A nanobody against a MazF family regulator

A loop leucine, with a phenylalanine beside it, marks the site studied here on a MazF family transcriptional regulator from Nitrospirota. The binder is a nanobody, numbered sequentially rather than by an antibody scheme. All structures and binding effects come from computation, with no measurement behind them.

Target: MTSYDRGDVVLATLPFSGLTGIKQRPAVVVSAPHPSVDLLLLPPTSKLEHLQLGEFALADWKAAGLLFPSAIKRGLFTLDSARINRRFGRLTTADQEGLNRALRLWLGL

Starting nanobody: EVQLQASGGGLVQPGGSLRLSCAASGITVSTYIISWYRQAPGKQREVVATITPDGYTEYQDSVEGRFTISRDMAKNTVYLQMNSLKPEDTAVYFCNAALTPSSPRQYWGQGTQVTVSS

The predicted pose of the binder on its target:
């Protein structure tokens, strides 16, 4: 049984920006494990310009298993865990702390 | 001994195409993350395209749709097809092999020069 923890970096099949496409892309698991609930995922972006409130570039994208310099940008998806293709790695503790700050900000917590 | 031999660079006009090759020995290209990097004069080396052992590919935004990374397992070679070349693509291109993105052991090929100018 594969379980995905908050902070895991996975390859997932997600809707492509633009309406009709889907593709595999990296995503960060932001939800706690739950047997009956889809995962909440946040796909990082390699578009590092014009970061807005709460958005930030990962300090160590390589340690997380990502292939390109990447940023956390606002944009959450719900996805059935069956659409996870594999695990790339896990955010470092520092980057998880940055993610937590961004989520609190975006969700008003 | 691991060796990566990059070739295929040259001078090309804007809008033209080139195909870079990275021939590997000492490793099997399908078990490594293979990346193409480039370095323009006075700039830091940057990753342009990557292919993972399971065939997942990813590209820098500025080249997505124009560049394609691929592998030929029989030749143990990774290619970078570069189409619609722009002057901004002018750089020395390097291939890189690593087991993981953060692996301390990474292998680098010699660079091949790509020049895009009229």
């Amino acid at each position: 049984m594969t379980s995905y923890d908050r902070g895991d970096v996975v390859l997932a099949t997600l809707p492509f920006s633009g309406l009709t496409g889907i593709k595999q892309r990296p995503a960060v698991v932001v939800s706690a494990p739950h047997p009956s609930v889809d995962l909440l995922l946040l796909p990082p972006t390699s578009k590092l310009e014009h970061l807005q409130l709460g958005e930030f570039a990962l300090a160590d994208w390589k340690a997380a298993g990502l292939l390109f310099p990447s940023a956390i940008k606002r944009g959450l998806f719900t996805l059935d865990s069956a659409r996870i293709n594999r695990r790339f790695g896990r955010l470092t503790t520092a980057d998880q702390e940055g993610l937590n700050r961004a989520l609190r900000l975006w969700l008003g917590l | 001994e691991v060796q990566l031999q990059a070739s295929g660079g040259g001078l090309v006009q804007p809008g033209g195409s080139l195909r870079l090759s990275c021939a590997a020995s000492g490793i099997t290209v399908s078990t490594y993350i293979i990346s193409w990097y480039r370095q323009a004069p006075g700039k830091q080396r940057e990753v342009v395209a990557t292919i993972t052992p399971d065939g997942y590919t990813e590209y820098q935004d500025s080249v997505e749709g124009r560049f394609t990374i691929s592998r030929d397992m029989a030749k143990n070679t990774v290619y970078l097809q570069m189409n619609s070349l722009k002057p901004e693509d002018t750089a020395v291109y390097f291939c890189n092999a690593a087991l993981t993105p953060s692996s301390p052991r990474q292998y680098w090929g010699q660079g091949t020069q790509v020049t895009v100018s009229s």

The leucine is target Leu67, contacted by the nanobody's CDR1 and CDR2 loops, and its neighbor is Phe68. Nearby target strands present Leu11, Gln24, Arg86 and Phe88, while a helix presents Lys62. Each candidate mutates the current lead, initially the starting nanobody, and is compared with it.

What follows from Thr52→Glu in CDR2 with Ala98→Pro in CDR3? Thr52 rests on target Leu67, and Ala98 has no lasting contact.

Result: The candidate ranks far worse, with no reliable pose. A charge may suit the leucine poorly, or proline may distort CDR3.

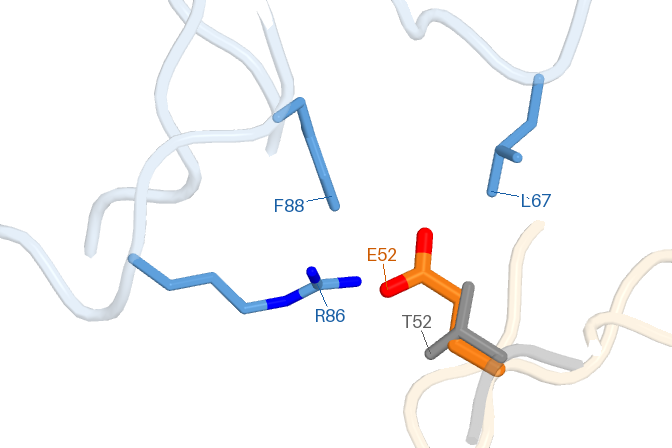
Thr52→Glu overlaid on the earlier pose near target Leu67, Arg86 and Phe88, with the old side chain gray, the new orange and the target's residues blue. These views use one predicted model apiece and draw its polar contacts as dashes; the discussion ignores those that don't recur across predictions.

How does Tyr59→Thr in CDR2 fare with Ser102→Arg in CDR3? Tyr59 grazes target Phe68, and Ser102 lies against target Lys62.

Result: It is predicted to bind worse. Thr59 still grazes Phe68, while Arg102 touches target Lys62 and Ala63. Placing one positive charge beside another may be the cost, though the mutations are not separated.

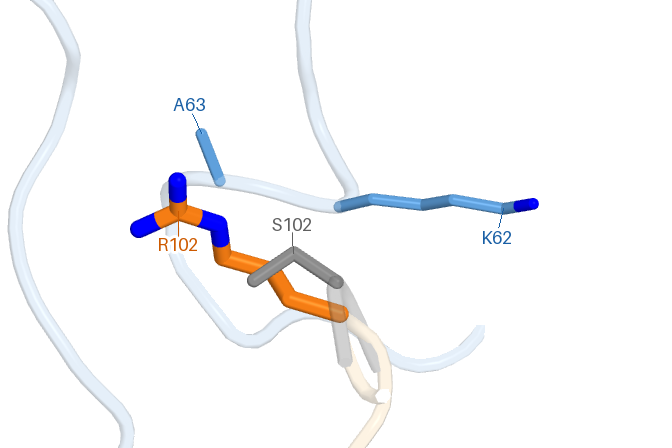
Ser102→Arg with target Lys62 and Ala63.

What happens with Thr50→Ile in CDR2 and Pro101→Arg in CDR3? Thr50 contacts target Leu67, and Pro101 meets target Lys62 and Gly65.

Result: This pair ranks far worse, and its placement is uncertain. Isoleucine adds bulk, while arginine replaces a rigid ring with a long, positive chain near Lys62. Either could disturb the fit.

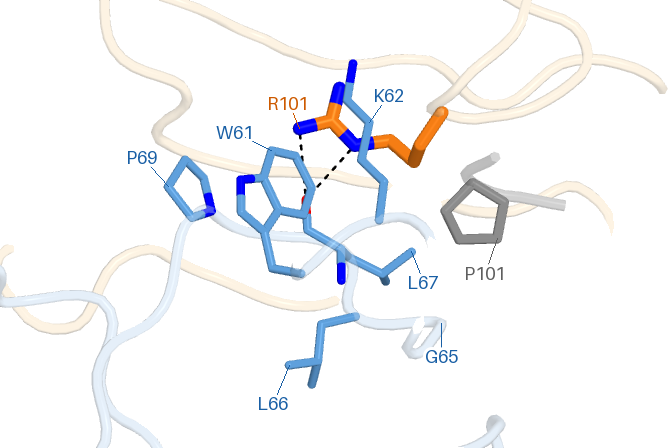
Pro101→Arg near target Lys62, Gly65 and Leu67.

And Glu58→Val in CDR2 with Pro101→Gln? Glu58 lies against target Phe68, and Pro101 against target Lys62 and Gly65.

Result: The design is predicted to bind far worse and yields no dependable pose. Valine may lack the reach or polarity needed at 58, or CDR3 may miss proline's stiffness.

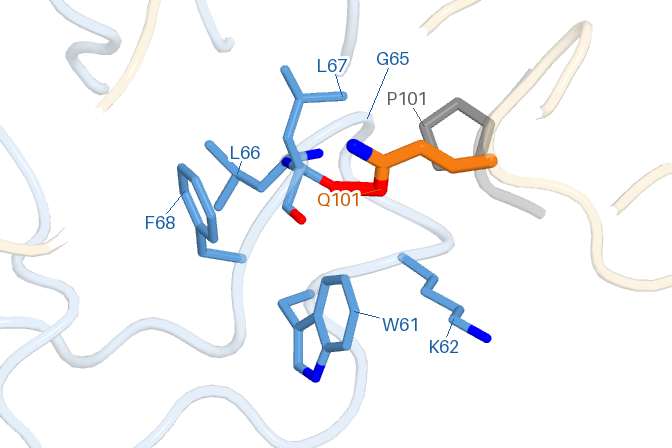
Pro101→Gln near target Lys62, Gly65 and Leu67.

What comes of Tyr56→His in CDR2 with Pro101→Thr? Tyr56 spans target Leu11, Gln24, Leu67 and Phe88, while Pro101 touches target Lys62 and Gly65.

Result: It ranks worse. His56 retains only Leu11. Thr101 stays on Gly65 and hydrogen-bonds to the Lys62 backbone, and nanobody Glu58 picks up Leu67. These gains may not repay the nonpolar surface that the smaller ring leaves uncovered.

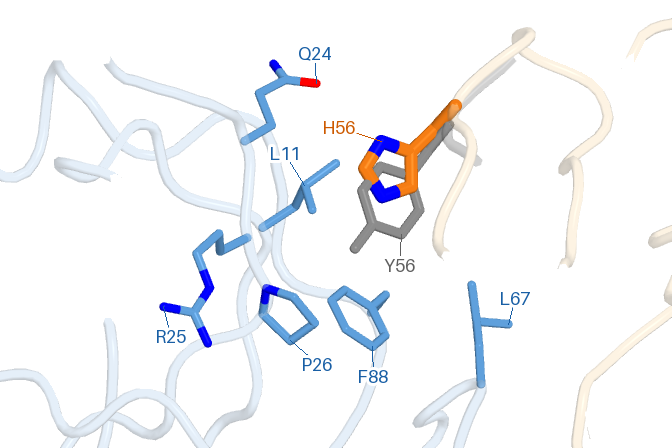
Tyr56→His among target Leu11, Gln24, Leu67 and Phe88.

How does Tyr56→Leu do alongside Pro101→Gln? The tyrosine covers the target patch around Leu11 and Phe88, and the proline sits by target Gly65.

Result: The candidate ranks far worse, without a trustworthy pose. Leucine is nonpolar but may not mimic a flat ring. Gln101 also appears in an earlier large drop, so leucine cannot be singled out.

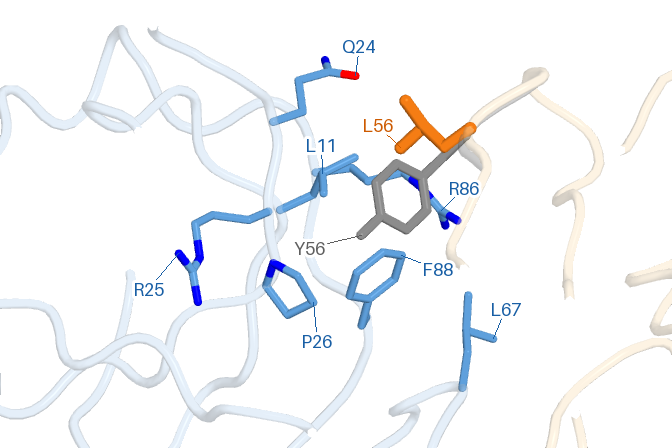
Tyr56→Leu overlaid on the earlier pose near target Leu11, Gln24, Leu67 and Phe88.

What about Ile33→Phe in CDR1 with Tyr56→Arg? Both original residues touch target Leu67, and Tyr56 also reaches Leu11, Gln24 and Phe88.

Result: This design is predicted to bind far worse, and no clear pose emerges. Phenylalanine could crowd Leu67, and arginine would bring charge to a largely nonpolar patch close to target Arg86.

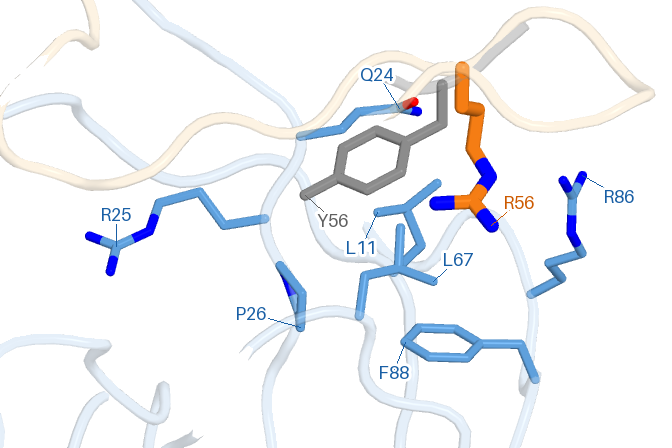
Tyr56→Arg near target Leu11, Leu67, Arg86 and Phe88.

Where do Thr52→Gln and Glu58→Val leave the design? Thr52 contacts target Leu67, and Glu58 contacts target Phe68.

Result: It ranks far worse, with its position on the target unresolved. Val58 is now common to two large drops, which casts suspicion on it, although glutamine may also lack room in these surroundings.

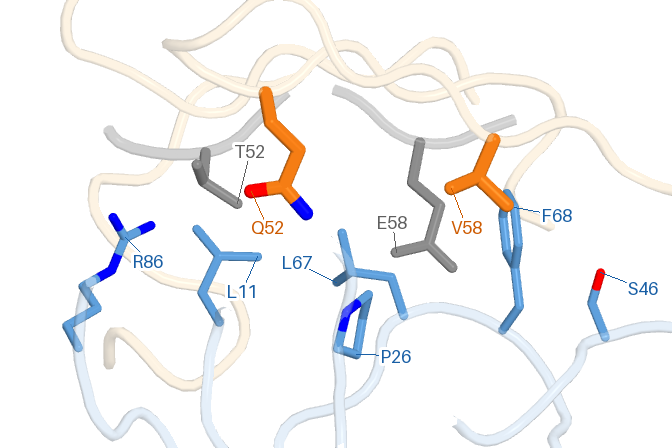
Glu58→Val and Thr52→Gln near target Ser46, Leu67 and Phe68.

What is the effect of Ile34→Val in CDR1 with Arg105→Glu in CDR3? Neither original residue keeps in contact with the target.

Result: The candidate ranks about the same. Both new side chains stay off the interface, which probably explains why even a charge reversal is tolerated. Nanobody Thr52 loses target Leu67 at no evident cost.

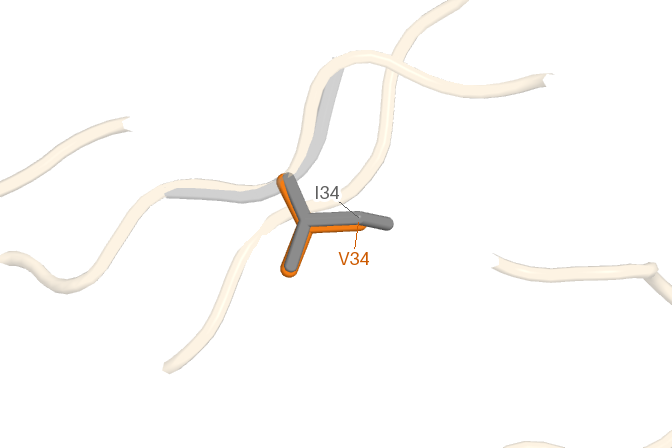
Ile34→Val, with no target residue close enough to draw.

How do Thr50→Val and Pro101→Ile fare together? Thr50 sits on target Leu67, and Pro101 on target Lys62 and Gly65.

Result: The pair is predicted to bind worse. Val50 touches both Leu67 and Phe68, and Ile101 keeps Gly65 while trading Lys62 for Leu67. Nanobody Ile33 and Thr52 both lose Leu67, so the new packing may simply displace the old.

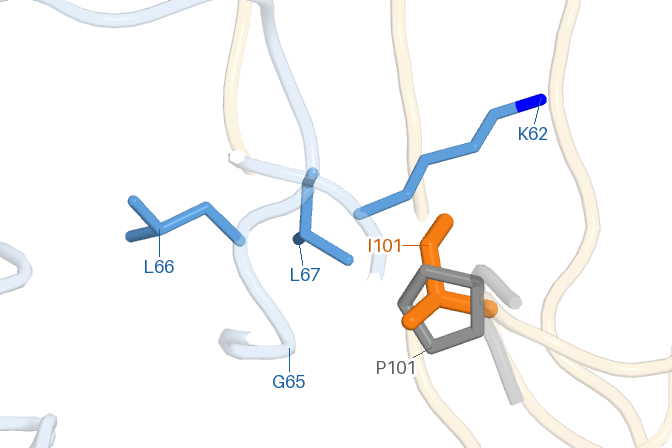
Pro101→Ile with target Lys62, Gly65 and Leu67.

What if Thr50→Val accompanies Tyr56→His? Both original residues contact target Leu67, with Tyr56 extending to Leu11, Gln24 and Phe88.

Result: This ranks worse. Val50 again reaches Leu67 and Phe68, and nanobody Glu58 gains Leu67, but His56 again holds only Leu11. The same loss in both histidine candidates suggests that this ring is a poor substitute in the starting pose.

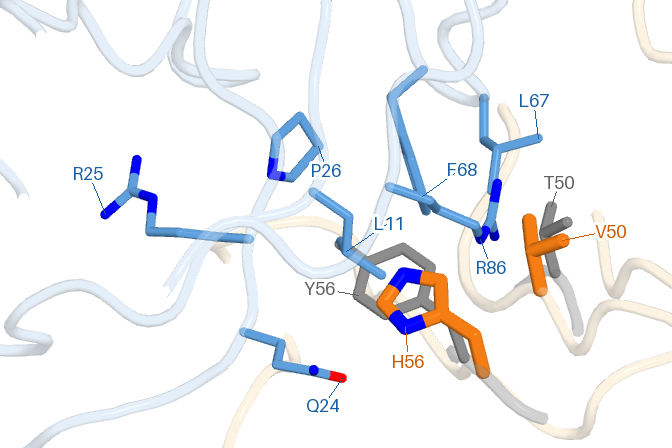
Tyr56→His and Thr50→Val near target Leu11, Gln24, Leu67 and Phe68.

What do Ile34→Val and Thr52→Ala do? Ile34 has no steady target partner, and Thr52 leans on target Leu67.

Result: The design is predicted to bind about as well as the current lead. Val34 stays clear, and Ala52 gives up Leu67 and only brushes target Arg86. The threonine's contact appears to contribute little.

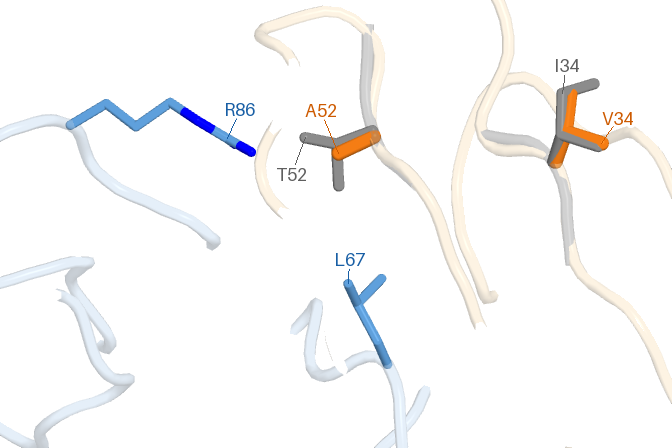
Thr52→Ala and Ile34→Val, with target Leu67 and Arg86.

What follows from Thr52→Gln with Tyr56→Gly? Thr52 touches target Leu67, and Tyr56 lies across target Leu11, Gln24, Leu67 and Phe88.

Result: The candidate ranks better and becomes the current lead, carrying both mutations forward. The pose shifts. Gln52 now rests on Leu11 and Gln24, while Gly56 only skims target Lys23 and Gln24. Nanobody Ile33 moves from Leu67 to Phe88, and the backbones of nanobody Thr31 and Asp54 gain hydrogen bonds to target Arg86 and Gln24, respectively. Removing the ring plausibly makes room for glutamine and lets the loops settle against the target's strands. That would fit Gln52's poorer showing with Tyr56 present, though that candidate also carried Val58, and neither mutation is tested alone.

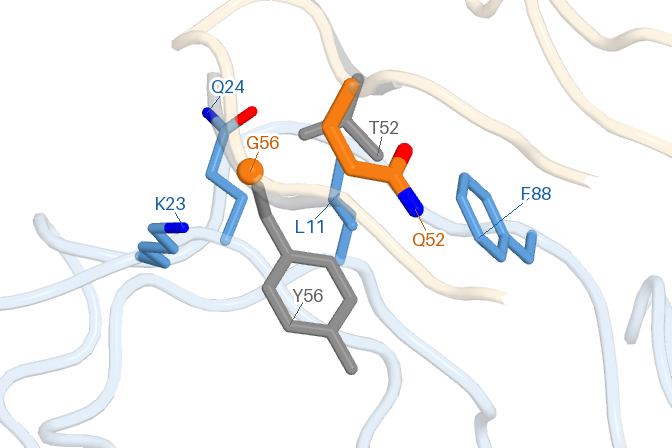
Tyr56→Gly and Thr52→Gln near target Leu11, Lys23, Gln24 and Phe88, with the previous binder overlaid on this candidate's pose.

How does the current lead respond to Thr31→Ile in CDR1 and Thr100→Arg in CDR3? The Thr31 backbone hydrogen-bonds to target Arg86, and Thr100 lies against target Arg86 and Phe88.

Result: It is predicted to bind far worse, with no convincing pose. Arg100 would put a bulky positive group beside Arg86, a plausible conflict, though Ile31 may contribute.

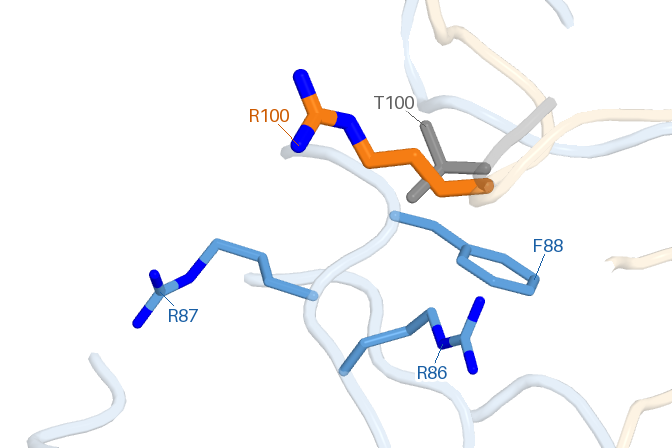
Thr100→Arg overlaid on the earlier pose near target Arg86, Arg87 and Phe88.

What about Thr31→Asp with Gly56→Lys? Thr31 bonds through its backbone to target Arg86, and Gly56 lightly touches target Lys23 and Gln24.

Result: The pair ranks far worse and cannot be placed reliably. Aspartate could in principle pair with Arg86, but lysine may refill the space freed at 56 and repel Lys23.

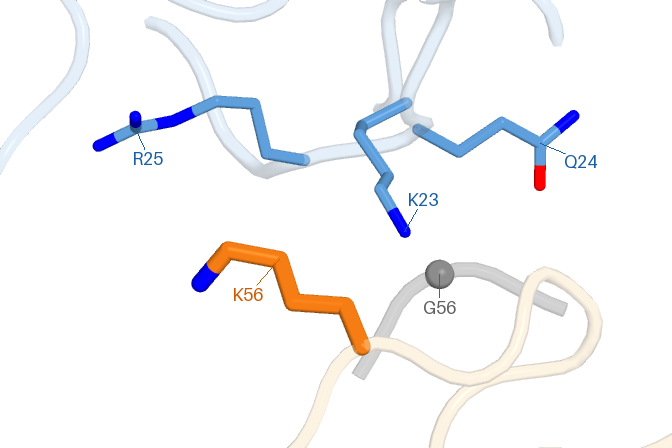
Gly56→Lys near target Lys23, Gln24 and Arg25.

How do Gln52→Met and Pro101→Val fare? Gln52 contacts target Leu11 and Gln24, while Pro101 now nestles against target Gly65, Leu67 and Phe88.

Result: This candidate ranks far worse, and its pose is doubtful. Methionine lacks glutamine's polar amide, and valine lacks proline's backbone constraint. Every candidate replacing Pro101 has dropped, suggesting that its shape matters, although each has a second mutation.

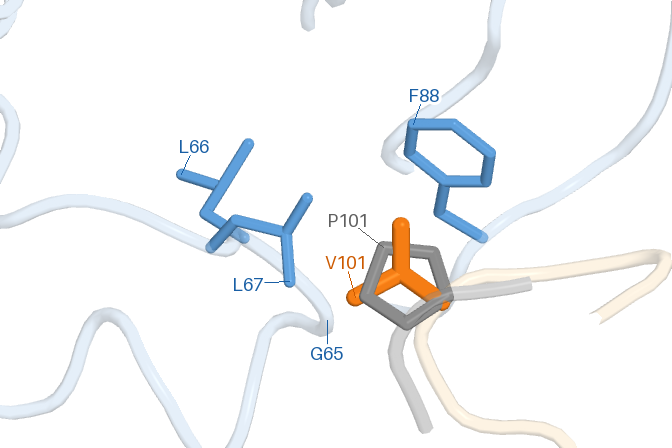
Pro101→Val near target Gly65, Leu67 and Phe88.

What comes of Asp54→Trp with Gly56→Glu, both in CDR2? Asp54 touches target Gln24 and hydrogen-bonds to it through both backbone and side chain. Gly56 skims target Lys23 and Gln24.

Result: The design is predicted to bind far worse, with no settled pose. Tryptophan may be too large. Since both a positive and a negative replacement for Gly56 accompany large drops, space or backbone freedom may matter more there than charge.

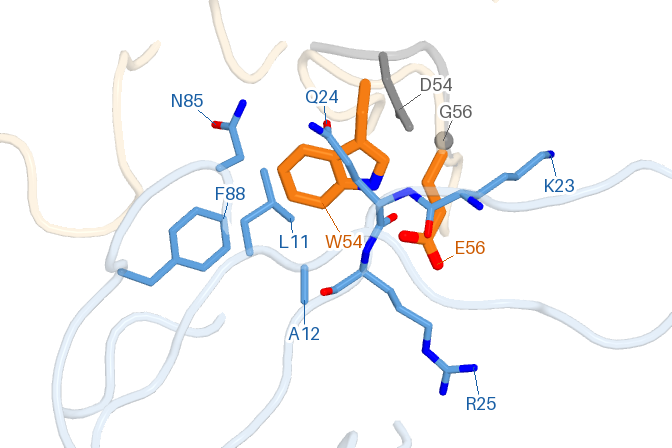
Asp54→Trp and Gly56→Glu overlaid on the earlier pose near target Leu11, Lys23, Gln24 and Phe88.

What happens with Thr50→Val and Asp54→Leu? In the current lead, Thr50 touches target Leu67 and Phe68, and Asp54 contacts and hydrogen-bonds to target Gln24.

Result: The candidate is predicted to bind better, and both mutations are kept. Val50 holds the same partners, with a methyl replacing threonine's hydroxyl. Leu54 loses the side-chain hydrogen bond but keeps its backbone bond and its packing with Gln24. Both changes may lower the cost of shedding water at the interface, but the credit cannot be divided. Val50's earlier setbacks came with other partner mutations and before the pose shifted.

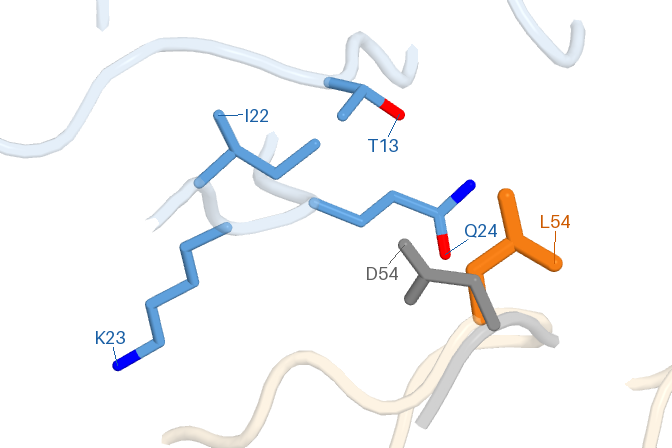
Asp54→Leu with target Thr13, Ile22, Lys23 and Gln24.

That candidate is the best overall. It carries Thr50→Val, Thr52→Gln, Asp54→Leu and Tyr56→Gly, all in CDR2, and ranks far better than the starting nanobody, with a confidently predicted interface.

Final nanobody: EVQLQASGGGLVQPGGSLRLSCAASGITVSTYIISWYRQAPGKQREVVAVIQPLGGTEYQDSVEGRFTISRDMAKNTVYLQMNSLKPEDTAVYFCNAALTPSSPRQYWGQGTQVTVSS

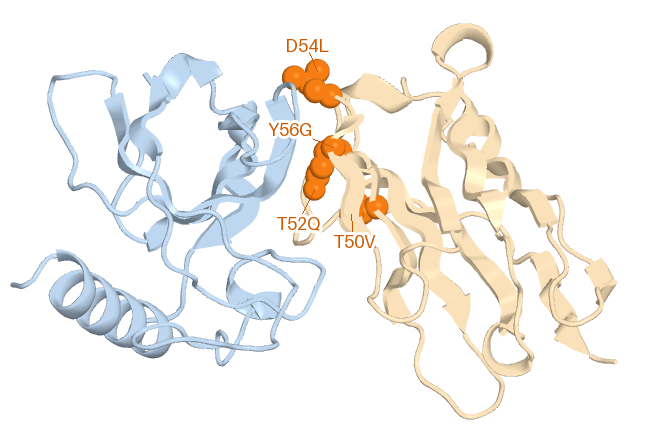
The final complex, with the target pale blue, the nanobody pale orange and the side chains that differ from the start as orange spheres.

For this target, the predictions favor modest, mostly nonpolar side chains over Leu67, Phe68 and Phe88. Nanobody Val50 covers Leu67 and Phe68, Val47 adds to Phe68, and Ile33 and Thr100 meet Phe88. Nanobody Pro101 fits against Gly65, Leu67 and Phe88. At target Leu11 and Gln24, the favored arrangement is glutamine at nanobody position 52 paired with glycine at 56, supported by Pro53 on Leu11 and Leu54 on Gln24.

Polar contacts complete the modelled interface. The backbones of nanobody Thr31 and Leu99 hydrogen-bond to target Arg86, that of Leu54 to target Gln24, and that of Thr57 to target Lys23. Nanobody Glu58 lies on target Phe68 and bonds to Ser46, while the acidic framework residues Asp61 and Glu64 form salt bridges with target Lys47.

The predictions lean against replacing nanobody Pro101, putting valine at 58, refilling 56 with a long side chain, or bringing positive charges near target Lys23, Lys62 and Arg86. Because every candidate pairs two mutations, these cautions remain inferences.